User: The only tyrosine in this Sphingomonas acyl carrier protein sits in a short stretch flanked by aspartates. I want to follow an antibody Fv designed against that site.
Target: MDIASRVRIIASREFSRHIDDVQPETKLVTFGIDYIDIACLAIELQDRLGIELSHAELERLEKPTATVADLIGMVERAKVMA
Starting design: VH: QVQLVQSGAEVKKPGSSVKVSCKASGGTFSNVAISWVRQAPGQGLEWMGWISIDSGDTNYAQKFQGRVIITADESSNTAYMELNSLKSEDTAVYYCAKGGYSFRREGGYYYALLLLIWGQGTMVTVSS VL: DIVLTQTPLSLPVSLGDQASISCRSSQSLVHSNGNNYLHWYLQKPGQSPKLLIYKASKRASGVPDRFSGSGSGTDFTLKISRVEAEDLGVYFCSQHVNHDPLTFGAGTKLELK

Backbone model:
Amino acid sequence: MDIASRVRIIASREFSRHIDDVQPETKLVTFGIDYIDIACLAIELQDRLGIELSHAELERLEKPTATVADLIGMVERAKVMA
Amino acid sequence: QVQLVQSGAEVKKPGSSVKVSCKASGGTFSNVAISWVRQAPGQGLEWMGWISIDSGDTNYAQKFQGRVIITADESSNTAYMELNSLKSEDTAVYYCAKGGYSFRREGGYYYALLLLIWGQGTMVTVSS
Amino acid sequence: DIVLTQTPLSLPVSLGDQASISCRSSQSLVHSNGNNYLHWYLQKPGQSPKLLIYKASKRASGVPDRFSGSGSGTDFTLKISRVEAEDLGVYFCSQHVNHDPLTFGAGTKLELK
Repeated sequence: MDIASRVRIIASREFSRHIDDVQPETKLVTFGIDYIDIACLAIELQDRLGIELSHAELERLEKPTATVADLIGMVERAKVMA
Repeated sequence: QVQLVQSGAEVKKPGSSVKVSCKASGGTFSNVAISWVRQAPGQGLEWMGWISIDSGDTNYAQKFQGRVIITADESSNTAYMELNSLKSEDTAVYYCAKGGYSFRREGGYYYALLLLIWGQGTMVTVSS
Repeated sequence: DIVLTQTPLSLPVSLGDQASISCRSSQSLVHSNGNNYLHWYLQKPGQSPKLLIYKASKRASGVPDRFSGSGSGTDFTLKISRVEAEDLGVYFCSQHVNHDPLTFGAGTKLELK
């Protein structure tokens, strides 16, 4: 299973949304989440995918324009640096 | 998986100091805040303060201001809590806990401390 | 400091009972973003506390759905629909709405009758 699919599955679980609602173009704000939800998701991603996520990367996800694609890109960058 | 491993139990005399360590194993402290929480025997939880690993900024509970020093060594993935001028009332189990991610915003610390991963605790006994 | 008052302090139960624990805050826990920053931890005997519920009603990863949180503003409730042996221990509510300080309720001990 590719990274994008794994990230979407983890996010759908953490945000309590059907996987079909967690598309790359979907803005994170549409899930009604805040920075504490992002923090919890980050811990789950690190634990499940064996990666380390930077402070700067997570701050980008707080922007109102941030999407699931931005989340996937963050994880992809973290896997490369590992 | 990430684990927080704390230093061993300590017995101290009144008026002395204790320094408890908290090391990340299987993970890192990067991009997070570390809190220290204590629990006297048979009692509730009492937050002592936190440190932002990236910035080194600290915030101490007013009760402990002036007596507690929280530090971190990012290169060794270890945080420390030092409590000075010990009294018998300071007898407790001391926990470190990794809060979610601290996000720096203008005006200081990030605003939600969830204590997601806890160390095993360190018993500190203060007696004559 | 925001004071959290838990009731009851001791809650004797039989396995399979429903349990309900209250946490009342001296100030509103509603953040400017509209969310309630009230959290619940469970400390099982001989263990460190573990996060159970955050933002009043959201279950932490791996927490069974028999745990539910509700409430807003100053009054919050944790419910366990069917108590199991692994649920025994001390439940703490906690808050961190703004910068200072993180505070805990005194705890509610869930124990067998």

Reply: That is target Y35, between D34 and the I36–D37 pair. HC and LC mark the antibody's heavy and light chains, numbered sequentially along each. Every structure and binding verdict here comes from computation, not measurement.

User: Does the binder attach better after LC K55Q?

Reply: No, it is predicted to attach less well, so the starting design stays. LC K55, in CDR-L2, forms salt bridges with target D34 and D37 and rests against I36. With glutamine, no reliable pose emerges, suggesting that this acidic patch needs the positive charge.

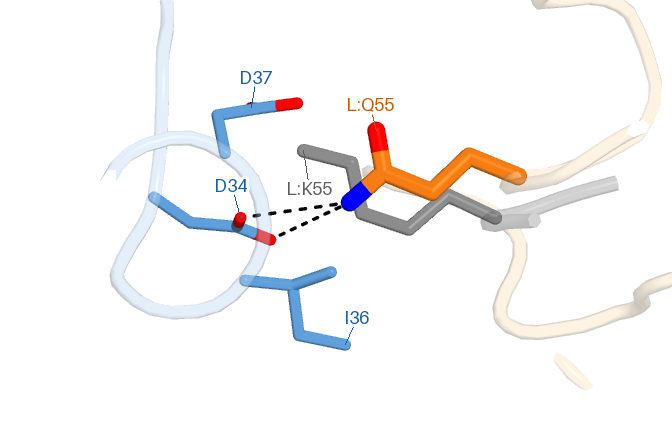
LC K55Q beside target D34, I36 and D37, with the old side chain gray, the new one orange and target residues blue. The close-ups each come from a single predicted structure, whose polar contacts are dashed; only those that persist from model to model count as bonds in the text.

User: How does HC N31D + LC Y54R affect recognition?

Reply: Predicted recognition improves, making this the best design so far. Framework residue LC Y54 lies against target I36 and C40; arginine keeps the C40 contact and adds salt bridges to E14 and D37. In CDR-H1, HC D31 still bonds to the target H55 backbone but lets go of L53 and S54. Charge pairing is the likelier benefit, though neither mutation is tested alone.

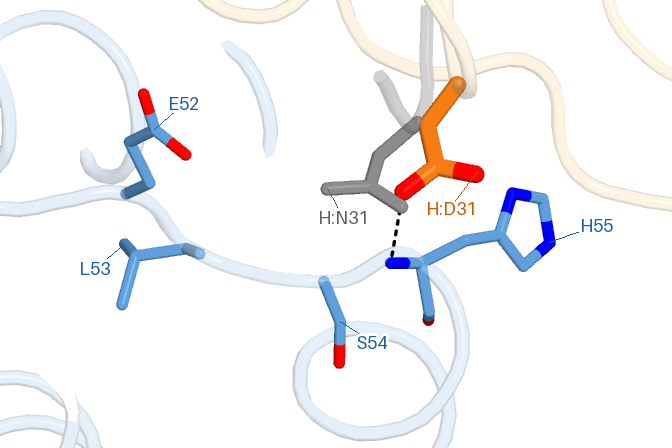
HC N31D with target E52, L53, S54 and H55.

User: Does HC L114S + LC N33R favour binding?

Reply: It strongly disfavours predicted binding and is dropped. Beforehand, HC L114 in CDR-H3 covers target I36, and LC N33 in CDR-L1 hydrogen-bonds to target D34. The mutant has no dependable pose. Serine may leave I36 uncovered, or arginine may be too long despite its suitable charge.

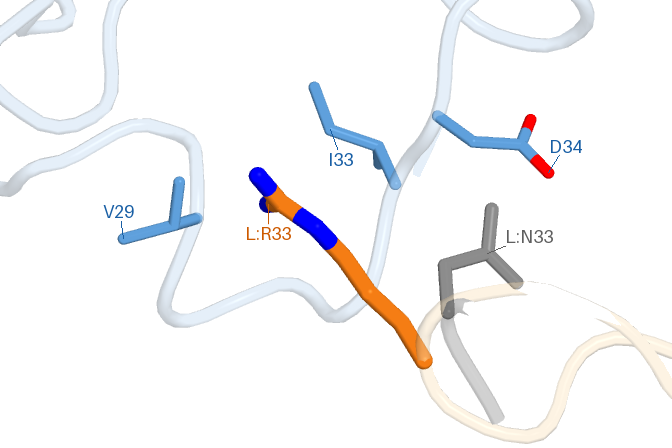
LC N33R with target V29, I33 and D34.

User: What does HC S30Y + D31N + F103R do to affinity?

Reply: It raises predicted affinity, giving a new best design so far. HC S30 has no stable contact, whereas Y30 lies against target E52 and L53, its backbone bonding to Q46. The restored HC N31 regains the target L53 backbone. HC R103 keeps only target H55 from phenylalanine's contacts with Y35, H55, L58 and E59. The pose also shifts, bringing HC V2 and T28 to target D47, so credit cannot be divided.

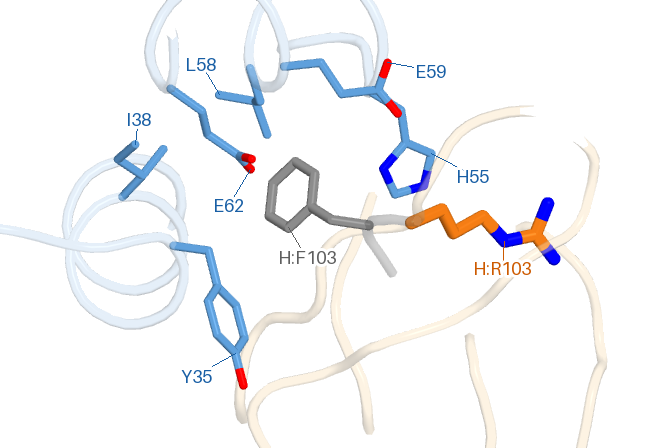
HC F103R with target Y35, I38, H55, L58, E59 and E62.

User: Is attachment better with HC Y101E + R103Y + L116M + LC Y37D?

Reply: No, predicted attachment is about as before, and the mutations are not kept. HC E101 adds a hydrogen bond to target H55, and HC M116 reaches I43 as well as C40. HC Y103 leaves target H55 and only grazes E59. LC D37 bonds to target Y35 but trades tyrosine's hydrogen bond to D34 for a nearby like charge. Gains and losses may cancel.

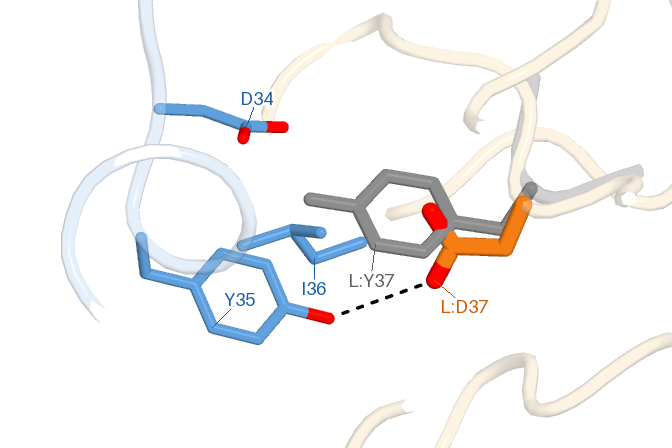
LC Y37D with target D34, Y35 and I36.

User: What happens to recognition with HC Y30S + G99W + G100V + LC R54Y?

Reply: Predicted recognition suffers badly, and the mutant is discarded. No convincing pose remains. The reversions remove the HC Y30 side chain from target E52 and L53, and the LC R54 charge from D37. The CDR-H3 glycines skim target I43, so bulky replacements may also crowd that helix or distort their loop.

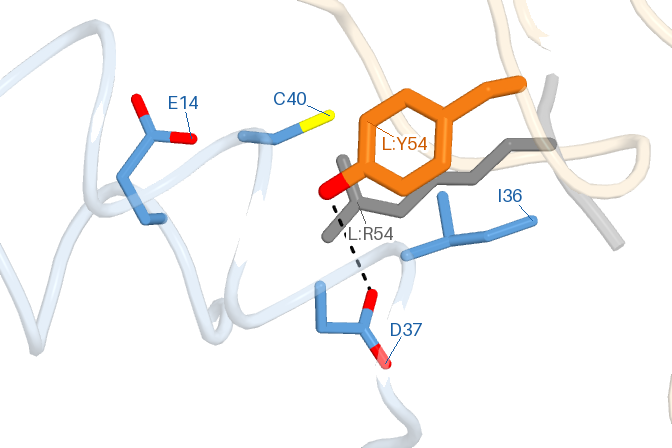
LC R54Y with target E14, I36, D37 and C40.

User: Is HC I117E + LC R54V + K55Y favourable?

Reply: It is predicted to disfavour binding heavily and is set aside. The complex cannot be placed with confidence. Both LC residues give up charges that pair with target D37, while HC I117, which brushes target D47, becomes an acid that could repel it.

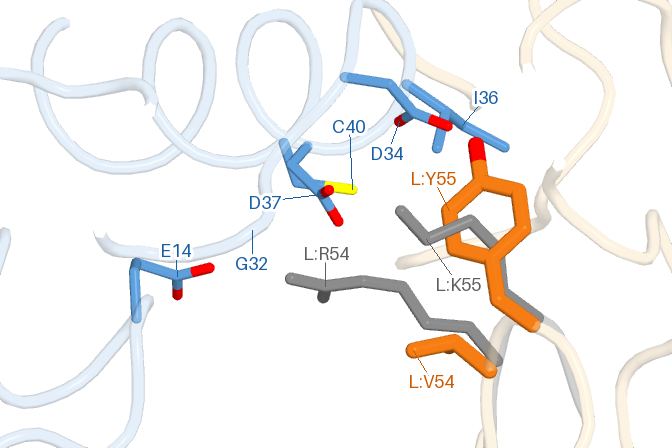
LC K55Y and R54V with target E14, G32, D34, I36, D37 and C40, the mutant overlaid on the earlier pose.

User: How does affinity respond to HC L114N + LC R54K + K55T?

Reply: Predicted affinity falls sharply, so nothing carries forward. The pose is again uncertain. LC K54 preserves a positive charge, but LC T55 cannot form salt bridges with target D34 and D37, and polar HC N114 seems a poor partner for target I36. Whether lysine alone could replace the arginine remains open.

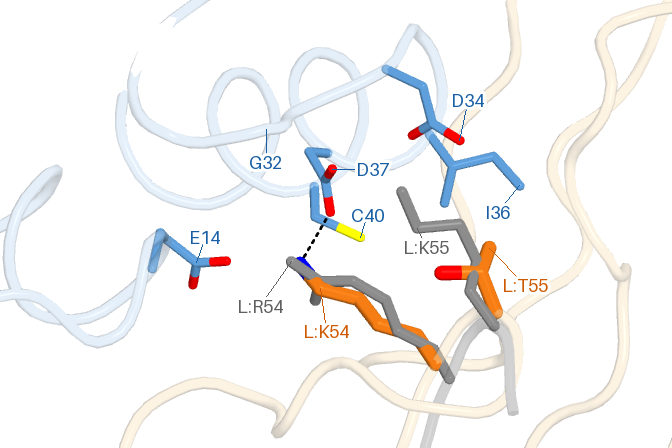
LC K55T and R54K with target E14, G32, D34, I36, D37 and C40.

User: Does HC Y101Q help the binder attach?

Reply: Yes, it is predicted to attach better and becomes the best design so far. The CDR-H3 tyrosine rests on target H55, which glutamine hardly reaches. Nearby, HC L113 settles onto target Y35 and I36 as HC Y110 leaves Y35. The benefit may come from loop repacking, since glutamine's own contacts do not explain it.

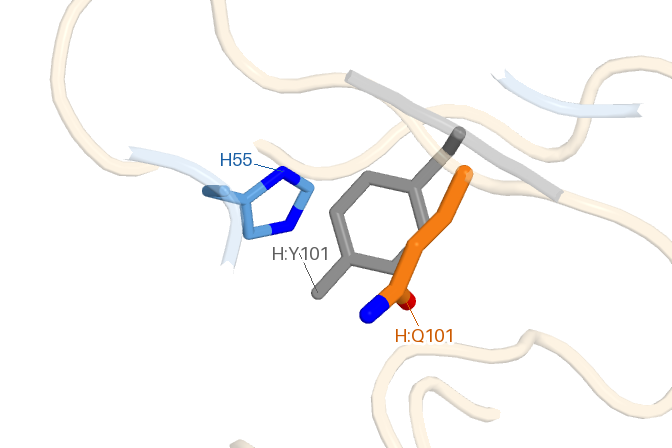
HC Y101Q with target H55.

User: What is the effect of HC G26M + K98Y + LC H31W on recognition?

Reply: Recognition suffers in the prediction, and these are not retained. HC K98 loses its salt bridge to target D47, with tyrosine lying against I43 instead. LC W31 loses histidine's hydrogen bond and packing with target Y35, and HC M26 gives up a faint touch on D47. The pose shifts, and the new contacts apparently fail to compensate.

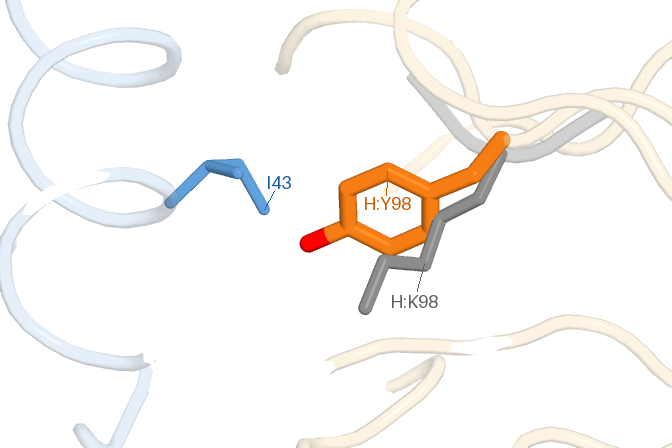
HC K98Y with target I43, the old binder overlaid on the new pose.

User: Does HC T28Q + G99R + L113N favour or disfavour binding?

Reply: It greatly disfavours modelled binding and is dropped. HC Q28 lies against target E52, giving up threonine's packing on Q46 and backbone bond to D47. HC N113 loses leucine's hold on target Y35 and I36, and HC R99 finds no lasting partner. Weakening both CDR-H1 and CDR-H3 contacts could explain the size of the loss.

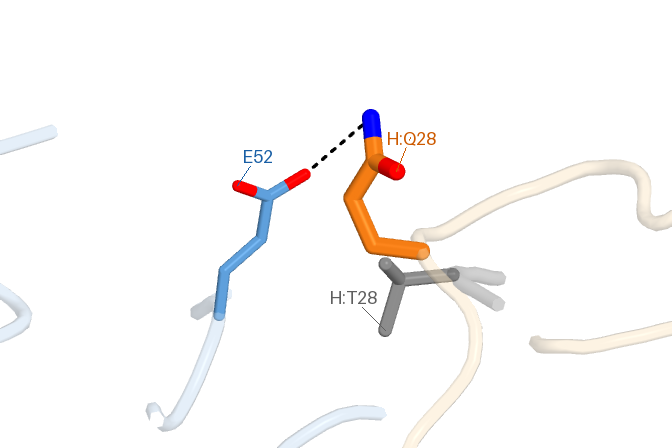
HC T28Q with target E52, the old binder overlaid on the new pose.

User: What does HC S102P + L116Y mean for affinity?

Reply: It reduces predicted affinity greatly, so the best design so far stands. HC Y116 trades leucine's contact with target C40 for packing and a hydrogen bond with E44, keeping I43. HC P102 loses serine's contact with target Y35, which LC H31 also releases. HC R103, however, gains a salt bridge to target E62, so the contacts do not readily explain such a large drop.

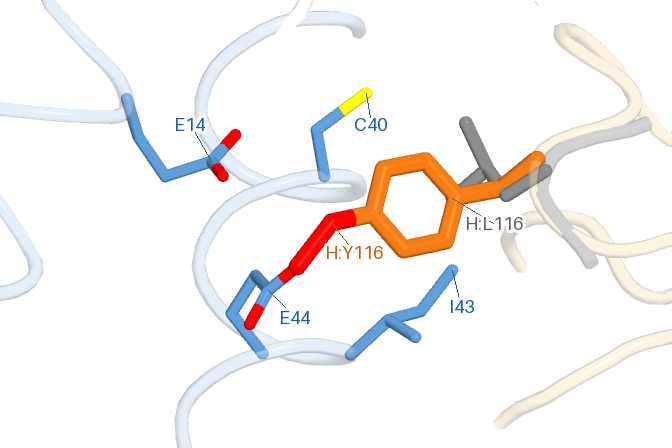
HC L116Y with target E14, C40, I43 and E44.

User: Does the binder attach better with HC K98T + G99S + L113T + L116F?

Reply: No, predicted attachment is poorer, and the mutant is left behind. HC T98 loses the salt bridge to target D47, HC T113 only skims Y35 and I36, and HC F116 keeps I43 but loses C40. HC S99 makes no stable contact, and the pose moves. Lost charge pairing and thinner packing are both plausible causes.

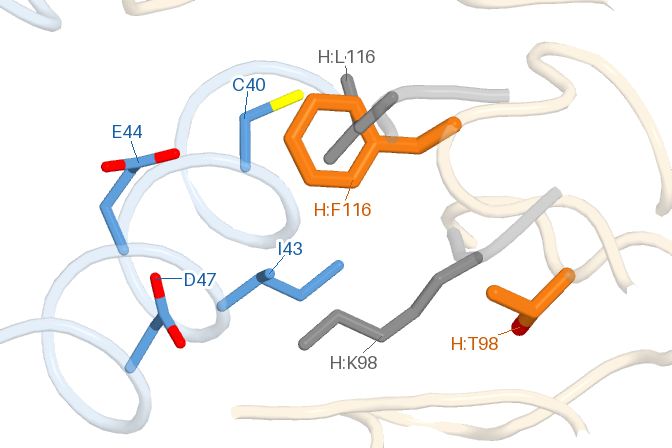
HC L116F and K98T with target C40, I43, E44 and D47.

User: How is recognition after HC G27L + T28F + Q101N + LC K55H?

Reply: Predicted recognition is far worse, and none is kept. No trustworthy pose is found. The HC mutations alter residues near target Q46, D47 and H55, while a mostly neutral histidine replaces the LC lysine serving target D34 and D37. That charge loss is a likely contributor, given LC K55Q.

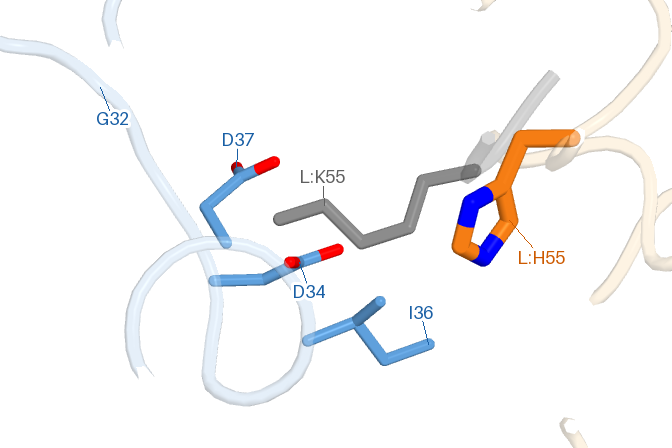
LC K55H with target G32, D34, I36 and D37.

User: Is binding favoured by HC G99S + S102P + L116Y + LC H99T?

Reply: Yes, it favours predicted binding and becomes the best design so far. HC Y116 keeps leucine's contacts with target C40 and I43, and adds hydrogen bonds to E14 and E44. HC P102 leaves target Y35, but HC R103 moves onto it and pairs with E62. HC S99 merely grazes target I43, and LC position 99 makes no stable contact before or after. Since HC S102P + L116Y alone fares badly, one or both added mutations make the difference, perhaps by adjusting the loops.

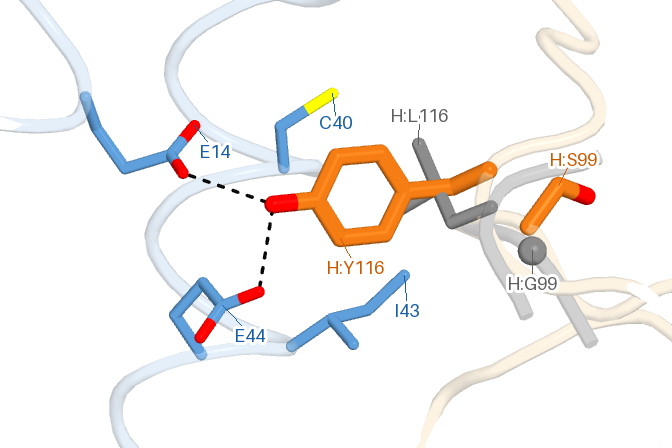
HC L116Y and G99S with target E14, C40, I43 and E44.

User: What does LC A56V do to affinity?

Reply: It reduces predicted affinity and is not kept. Neither side chain at this CDR-L2 position holds a target contact, although HC R103 swaps target Y35 for H55. The contacts offer no clear explanation; valine might disturb the neighbouring LC R54 and K55.

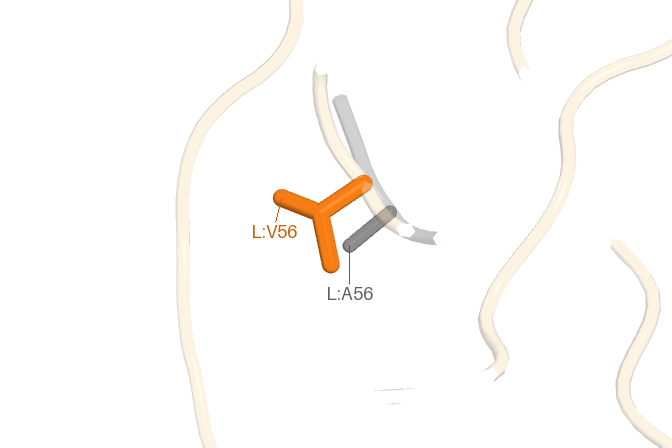
LC A56V, with no target residue close enough to be drawn.

User: Which design is best overall?

Reply: The one carrying HC S30Y + G99S + Y101Q + S102P + F103R + L116Y + LC Y54R + H99T. It is predicted to bind far better than the starting design, with a confidently modelled interface.
Final design: VH: QVQLVQSGAEVKKPGSSVKVSCKASGGTFYNVAISWVRQAPGQGLEWMGWISIDSGDTNYAQKFQGRVIITADESSNTAYMELNSLKSEDTAVYYCAKSGQPRRREGGYYYALLLYIWGQGTMVTVSS VL: DIVLTQTPLSLPVSLGDQASISCRSSQSLVHSNGNNYLHWYLQKPGQSPKLLIRKASKRASGVPDRFSGSGSGTDFTLKISRVEAEDLGVYFCSQHVNTDPLTFGAGTKLELK

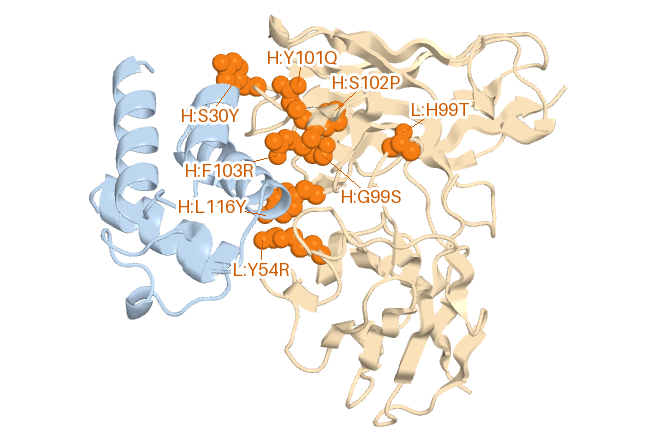
The whole final complex, with the target pale blue, the binder pale orange and side chains differing from the start as orange spheres.

User: What does this target want from a binder?

Reply: The predictions favour positive charges facing its acids. The clearest case is LC K55 at target D34 and D37, supported by LC R54 at E14 and D37. HC K98 pairs with target D47, and HC R103 with E62. Neutral hydrogen-bond donors, LC N33, N35 and Y37, surround target D34.

Between the charges, they favour hydrophobic cover, such as HC L114 on target I36 and HC Y30 against L53. Tyrosine at HC 116 can cover target C40 and I43 while bonding to E14 and E44, but pays off only with suitable accompanying mutations. At HC 101, glutamine is preferred to tyrosine.

They argue against neutralising LC K55 or enlarging LC A56. Less certainly, because these changes come in combinations, avoid polar residues at HC 113 and 114, bulky ones at HC 99 and 100, and removing the charge at HC 98 or LC 54.